# Design review: a nanobody against RNA-binding protein 26

The target is a segment of RNA-binding protein 26, isoform 6, and the binder is a 123-residue nanobody.

Target sequence: MVSKMIIENFEALKSWLSKTLEPICDADPSALAKYVLALVKKDKSEKELKALCIDQLDVFLQKETQIFVEKLFDAVNTKSYLPPPEQPSSGSLKVEFFPHQEKDIKKEEVTICVNTLQVI

Starting nanobody: QVQLQESGGGLVQAGGSLRLTCALSERLFRRLPTGWFRQPPGKEREFVASLSESGDSTHYTDSVKGRFTISRDNAENTLYLQMNSLKTEDTAVYYCAAGGPVGTGDPSEYFYWGQGTQVTVSS

Structure prediction before any mutation:
């Protein structure tokens, strides 16, 4: 019955949190990101988690709190906290091992639309 | 940008005493637990002591129990570390910190840090 948030990649969310928090708080962004992650991991509905975040983050974010919390839950629900697909240097594409091998990508471009950079 | 500011560090002989002071903003002091950490030369930052925002609960690392006392002055928004019977192994940069869970020794869980103050204990 209770609607639960689904977080596919905790490390990606933590990284997104750290970057998003840095310009709007005077706290250590990495530590606050870890704290926010702990809040959203709790076994509660999305509505309850949003209320909890607003209540708990006010001391850190003050007037930015509500805007940030809305942004956070939107990012989780749309999965926009996830990084673009990895650069060609990852093993997931096999076609190239590193971004510096764009010449190899051009050879394959003849037959395939190279999506590596677009998915970033 | 001034969140926590330590003072009171310096050079002291073994067996001596030193009192560290940390000024915090009222916002942080009233609502967050506080603590002291230290980083000895060539070592990772380690927990020293913590104090709940109410002032009712304290925790100390074993190596300082009975020698160090954490306390607070609510009127001045000030955290203290009284260090007695100092040893050469107490030599470190001492950091004031806020926002960690009470009793934790994990510096990655603290939200605010001072700049640090050097304490050097000579033999």

The site combines helical residues of the target, including A31, K34, Y35, D58, V59 and F60, with loop residues D26, A27, D28 and Q62. The nanobody approaches it mainly through CDR1 and CDR3, and is numbered sequentially along its chain rather than by an antibody scheme.

All structures and effects described here come from comparing computed models of the interface, and none is measured. Each variant is built on, and judged against, the working design, meaning the best one so far.

## Variant 1

R31->K + S108->R + Y112->L comes out far behind in the prediction. In the starting nanobody, CDR1's R31 forms a salt bridge with target D58 and rests against V59. In CDR3, S108 hydrogen-bonds to target K34, while Y112 hydrogen-bonds to D26 and lies against A27 and F60.

The variant has no reliable pose. Leucine lacks tyrosine's hydroxyl, and arginine at 108 would bring positive charge near a lysine, but the mutations cannot be blamed separately.

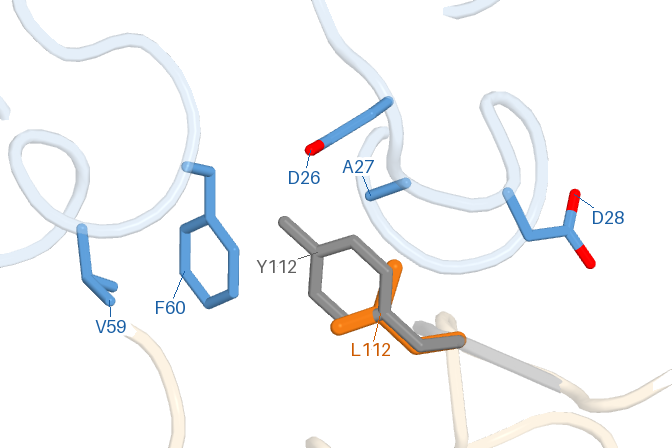
Y112->L near target D26, A27 and F60, with the variant laid onto the earlier pose; the old side chain is gray, the new one orange and the target blue. Throughout, dashed lines are the polar contacts of just the one model drawn; the discussion ignores those that don't recur across predictions.

## Variant 2

L28->I + G100->S + F111->A is predicted to improve binding and becomes the working design. Position 28, in CDR1, makes no lasting target contact in either form. In CDR3, S100 reaches target Y35, which glycine did not.

A111 gives up the phenylalanine's contacts with target A31, L32 and Y35, yet still touches F60 and keeps the backbone-to-backbone hydrogen bond with D28. A large ring is evidently unnecessary here, though no single mutation can take the credit.

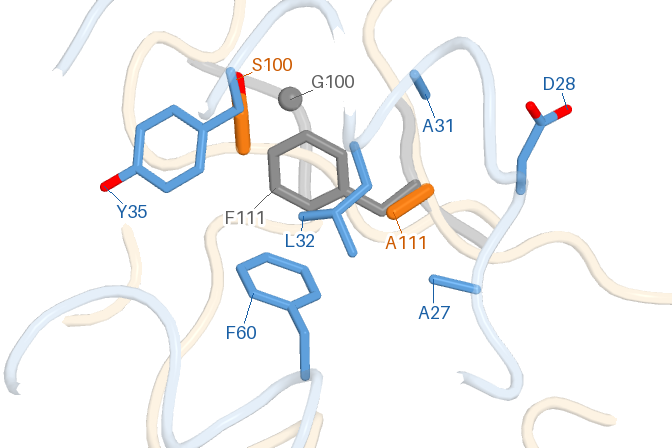
F111->A and G100->S beside target D28, A31, L32, Y35 and F60.

## Variant 3

R27->Q + A111->L is predicted to be very damaging. In the working design, CDR1's R27 forms a salt bridge with target D26, hydrogen-bonds to the backbone of V59 and lies against Q62. Glutamine is shorter and uncharged, so it cannot supply that salt bridge. Leucine might also disturb the backbone bond from 111 to target D28, but the model finds no dependable pose in which to check.

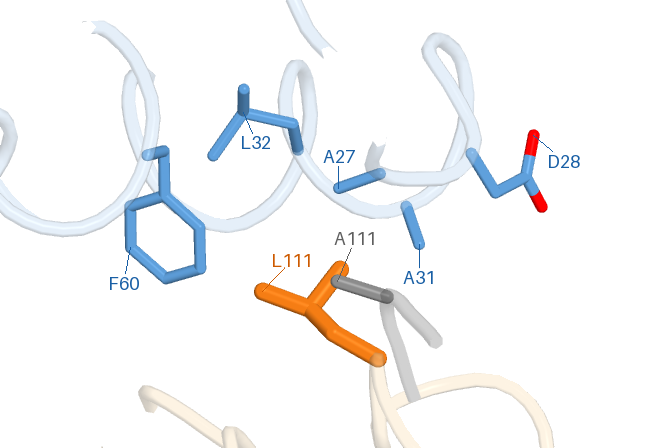
A111->L among target A27, D28, A31, L32 and F60.

## Variant 4

The prediction puts Y110->N + A111->R + Y112->H far behind, with no convincing placement on the target. Within this CDR3 stretch, Y110 only grazes target D28 and A31, so the other mutations are likelier causes. Arginine brings a long, charged side chain toward the nonpolar surface around target F60, and histidine may be too short to reproduce Y112's bond to D26.

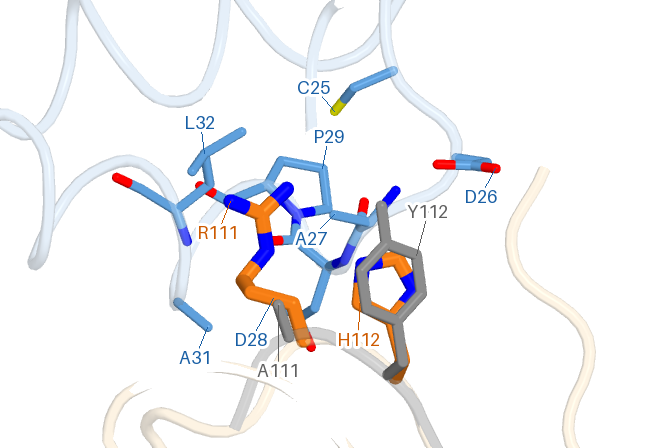
A111->R and Y112->H near target D26, A27, D28 and L32, with the variant laid onto the earlier pose.

## Variant 5

P101->M is predicted to be tolerated, with no real gain, so proline stays. Both side chains rest against target Y35 from CDR3. Flexible, nonpolar methionine appears able to cover the ring about as well, which suggests that proline's rigid backbone is dispensable at this stage.

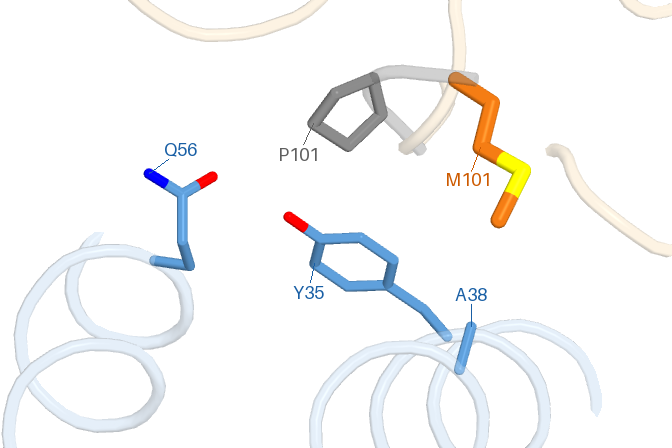
P101->M beside target Y35, A38 and Q56.

## Variant 6

P101->Y + A111->Y + Y112->T is predicted to impair binding severely, and the pose becomes uncertain. The original residues touch target Y35, D28 and F60, with Y112 also bonding to D26. Threonine keeps a hydroxyl but has neither tyrosine's reach nor its ring. The two new tyrosines could crowd CDR3, although the starting design accommodates phenylalanine at 111.

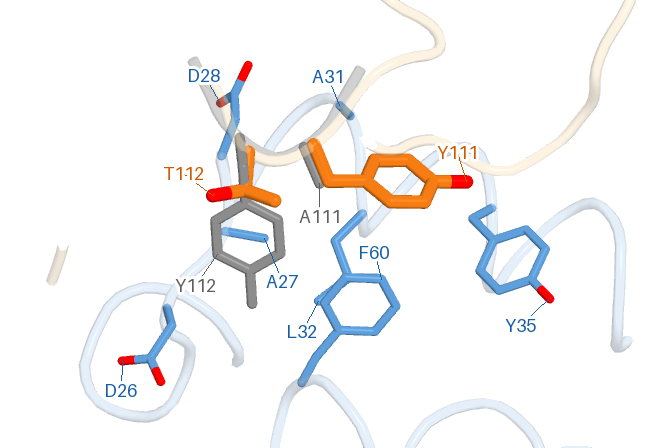
A111->Y and Y112->T near target D26, D28, Y35 and F60.

## Variant 7

S100->V + E109->D comes out ahead in the prediction, and both CDR3 mutations are carried forward. V100 keeps serine's contact with target Y35 and adds F60, placing a compact hydrophobic group against these aromatic rings.

E109 only brushes target A31 and K34, whereas D109 forms a salt bridge with K34. The charge is unchanged, so the shorter side chain probably positions its carboxylate better. Either mutation, or both, could account for the gain.

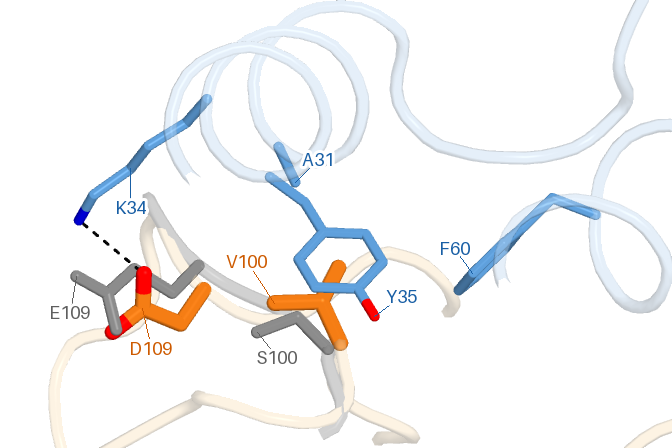
S100->V and E109->D with target A31, K34, Y35 and F60.

## Variant 8

P101->I + Y112->L is predicted to be very harmful. I101 no longer holds the contact that proline makes with target Y35. L112 still lies against target A27 and F60 but cannot hydrogen-bond to D26, and the salt bridge from binder R27 to D26 also disappears.

This suggests that Y112 helps organize the polar contacts around D26, a job that hydrophobic bulk alone cannot do. The loss at 101 may contribute too.

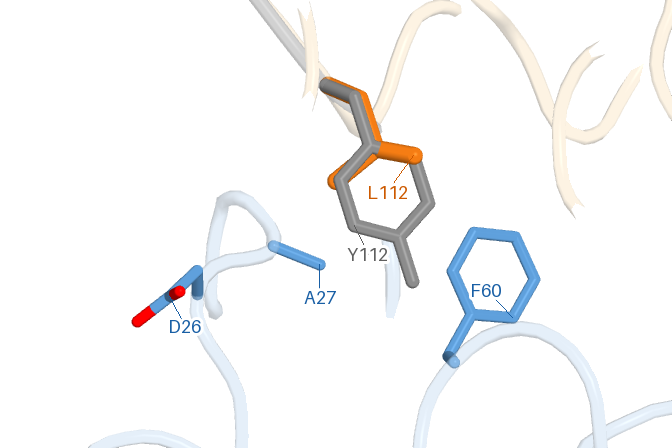
Y112->L beside target D26, A27 and F60, with the old binder laid onto the new pose.

## Variant 9

G103->L is predicted to be advantageous and joins the working design. Neither residue makes a steady contact with the target, so contacts at this position do not explain the gain. Replacing glycine may restrict CDR3 to a more suitable shape, but that is conjecture.

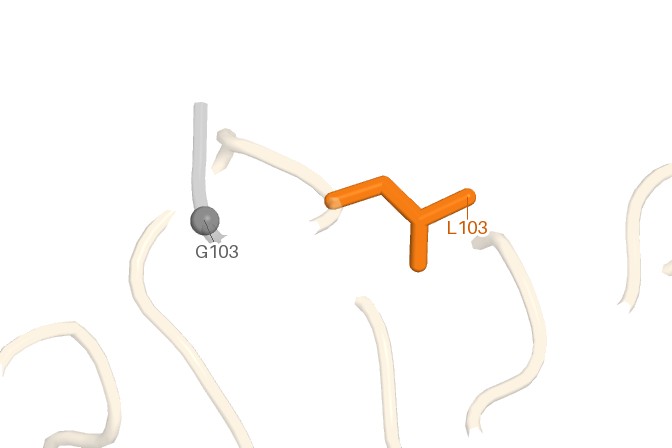
G103->L, with the old binder laid onto the new pose and no target residue close enough to draw.

## Variant 10

A111->I, on its own, falls far behind in the prediction. Isoleucine touches target A27, A31, L32 and F60, but the backbone hydrogen bond to D28 is lost. Binder V100 and P101, which both reach target F60 in the working design, lose that contact.

Size alone is an incomplete explanation, since the original F111 keeps the backbone bond. Isoleucine's branching near the backbone, or competition with the valine now at 100, may displace the loop. Extra hydrophobic contact need not mean a better fit.

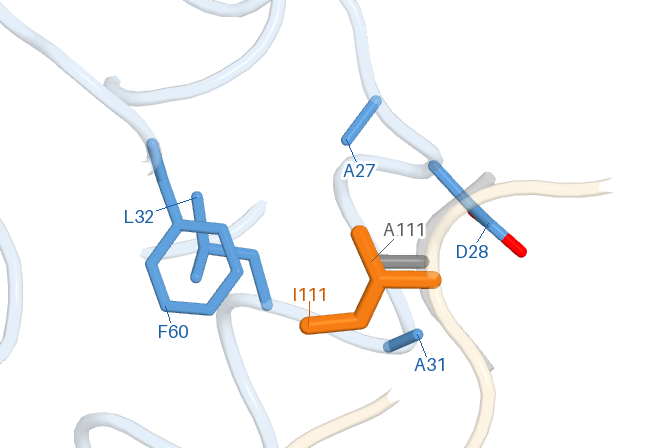
A111->I among target A27, D28, A31, L32 and F60.

## Variant 11

V102->I + D109->W + Y110->L is predicted to impair binding heavily. Position 102 loses its faint contact with target Y35, while 110 stays marginal. W109 spreads over target K34, Y35 and A38 but gives up the salt bridge.

Elsewhere, framework Q3 loses its hydrogen bond to target D26, V100 leaves F60 and P101 leaves Y35. The tryptophan plausibly shifts the binder, though it is not tested alone.

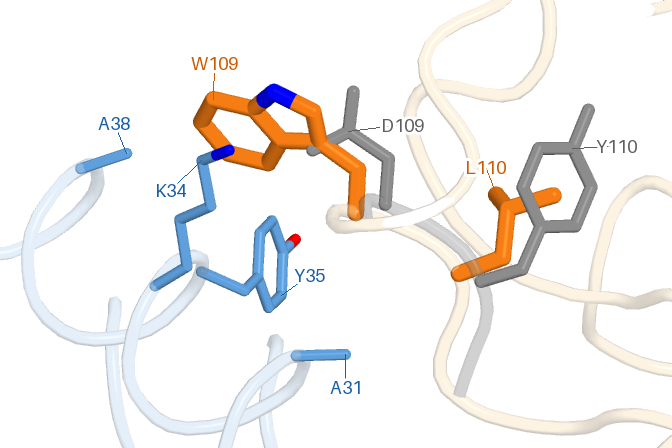
D109->W and Y110->L near target A31, K34, Y35 and A38.

## Variant 12

G99->V is predicted to be highly damaging, leaving no trustworthy pose. This CDR3 glycine only skims target F60, so lost contact hardly explains the result. The loop may need glycine's backbone freedom, or may lack room for a branched side chain just before V100.

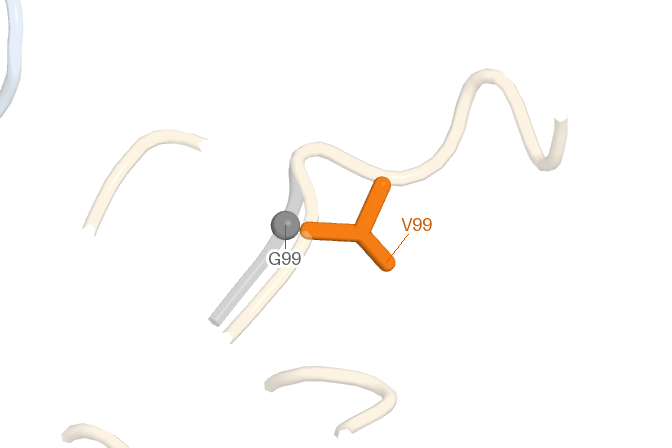
G99->V, with no target residue close enough to draw.

## Variant 13

R27->P + D109->E comes out far behind in the prediction, and the model cannot place the binder with confidence. Proline removes the side chain that links target D26, V59 and Q62, and it constrains the CDR1 backbone. Glutamate puts the salt bridge to target K34 at risk. Since earlier designs dock with E109, losing R27 is the likelier cause of the uncertain pose.

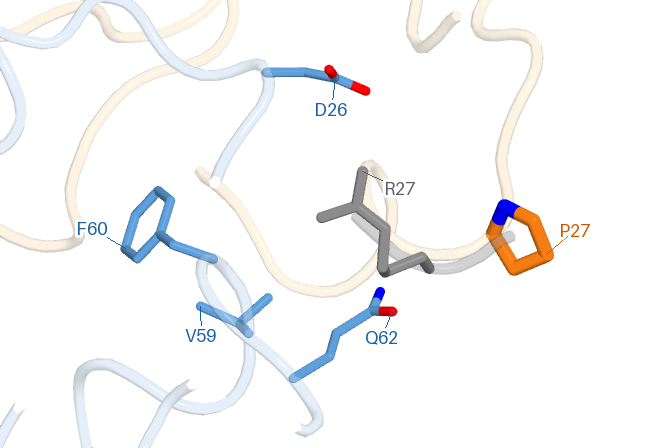
R27->P near target D26, V59, F60 and Q62.

## Variant 14

D109->G is predicted to be very harmful. The salt bridge to target K34 vanishes, leaving only a glancing contact with A31. This single mutation is the clearest evidence that D109 matters, most likely through its charge pairing, although glycine may also loosen CDR3.

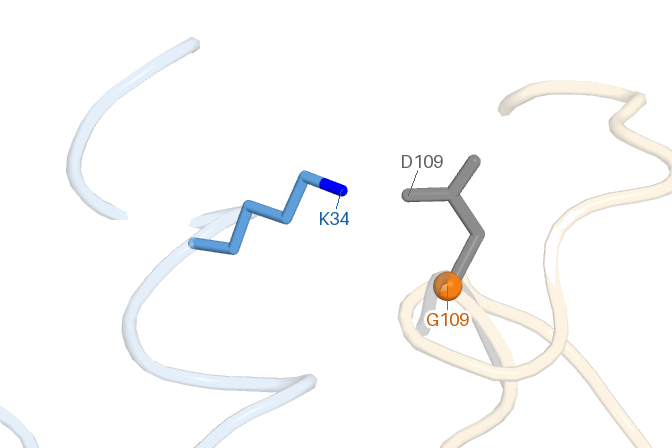
D109->G opposite target K34.

## Variant 15

S108->T is predicted to be harmless but no better, and serine is kept. Threonine preserves the hydrogen bond to target K34, and framework Q3 picks up some contact with target D26. A small hydroxyl-bearing residue appears sufficient at 108, with room for an extra methyl group.

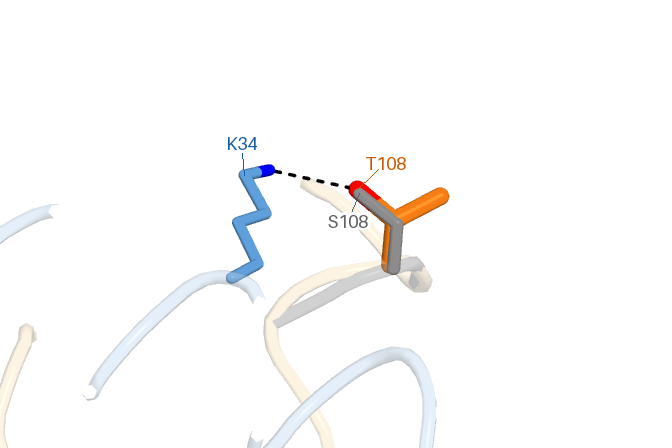
S108->T beside target K34.

## Variant 16

I28->L comes out level in the prediction, so isoleucine remains. Neither form of this CDR1 residue engages the target steadily. Because the mutation restores the starting residue without cost, the gain in variant 2 probably comes from positions 100 and 111, singly or together.

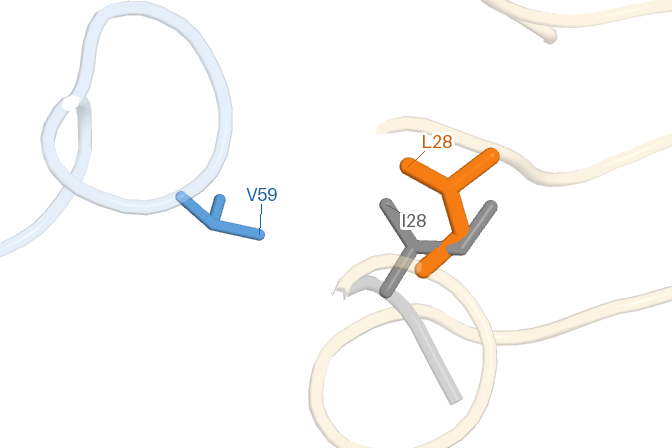
I28->L with target V59.

## Variant 17

V100->L + P101->L is predicted to impair binding substantially. L100 keeps target Y35 and F60 and adds target L32, while L101 keeps Y35 but loses F60. The chemistry remains hydrophobic, so shape is the likely problem. Methionine is tolerated at 101 in an earlier design, but two enlarged neighbors may fit these rings less well.

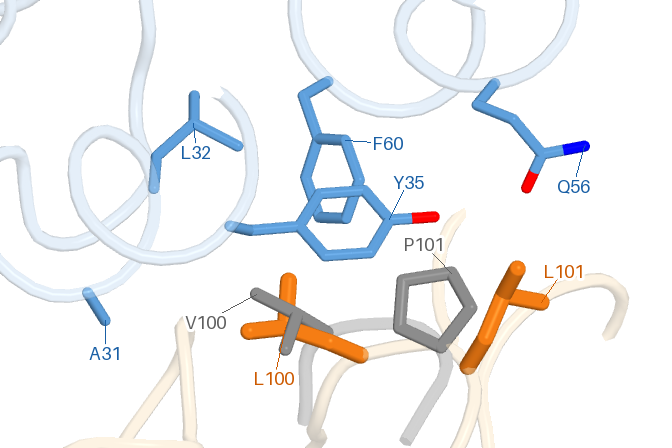
V100->L and P101->L against target L32, Y35, Q56 and F60.

## Variant 18

R31->H + L32->N + V100->M is predicted to be severely damaging and yields no reliable pose. Histidine is shorter than arginine and mostly neutral, making it a poor partner for target D58. Asparagine puts a polar group where binder L32, in CDR1, covers target V59 and F60. Methionine replaces compact V100 against target Y35 and F60. Any of these could contribute.

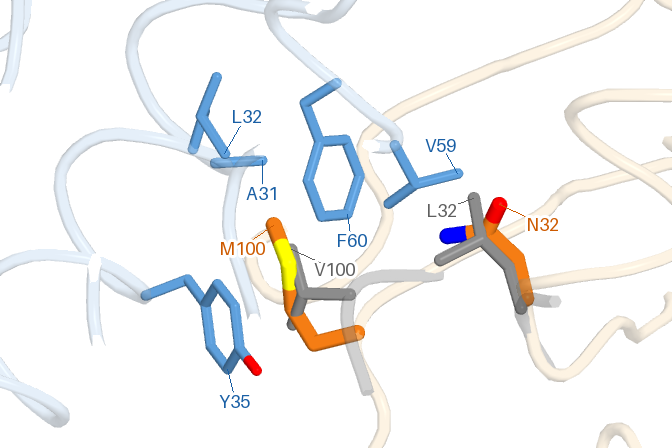
V100->M and L32->N near target Y35, V59 and F60.

## The final design and what the target wants

The best design is variant 9, which comes out far ahead of the start in the prediction and has a confidently modelled interface. It carries L28->I + G100->V + G103->L + E109->D + F111->A.

Final nanobody: QVQLQESGGGLVQAGGSLRLTCALSERIFRRLPTGWFRQPPGKEREFVASLSESGDSTHYTDSVKGRFTISRDNAENTLYLQMNSLKTEDTAVYYCAAGVPVLTGDPSDYAYWGQGTQVTVSS

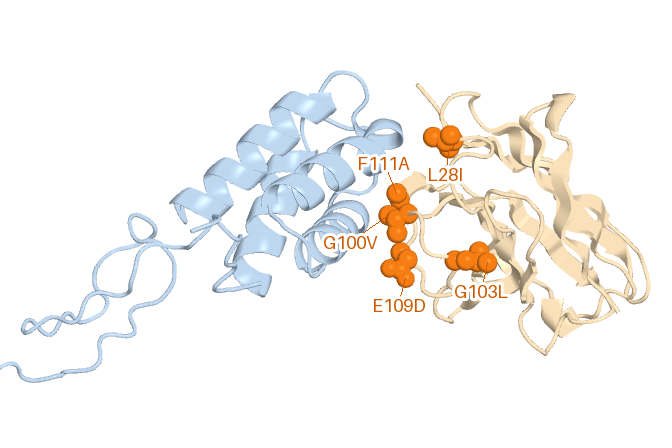
The final complex, with the target pale blue, the binder pale orange and side chains that differ from the start as orange spheres.

The predictions favor polar partners for the target's charged residues. Target D26 takes a salt bridge from binder R27 and hydrogen bonds from Q3 and Y112, while target D58 pairs with R31. Target K34 is met by binder D106, D109 and a small hydroxyl side chain at 108, either serine or threonine. Of these, D109 has the most direct support, since R27, R31 and Y112 are only ever replaced alongside other mutations.

On the hydrophobic patch of target Y35, V59 and F60, the predictions favor a close fit from binder L32, V100 and P101, together with the ring of Y112. They also favor alanine at 111 with its backbone bond to target D28 intact, glycine at 99 and, for reasons that remain unclear, leucine at 103.

They weigh against removing the charged partners or the Y112 hydroxyl, placing branched residues at 99 or 111, and enlarging 100 and 101 together. Added hydrophobic contact does not pay off in these models when it costs a salt bridge or the backbone hydrogen bond.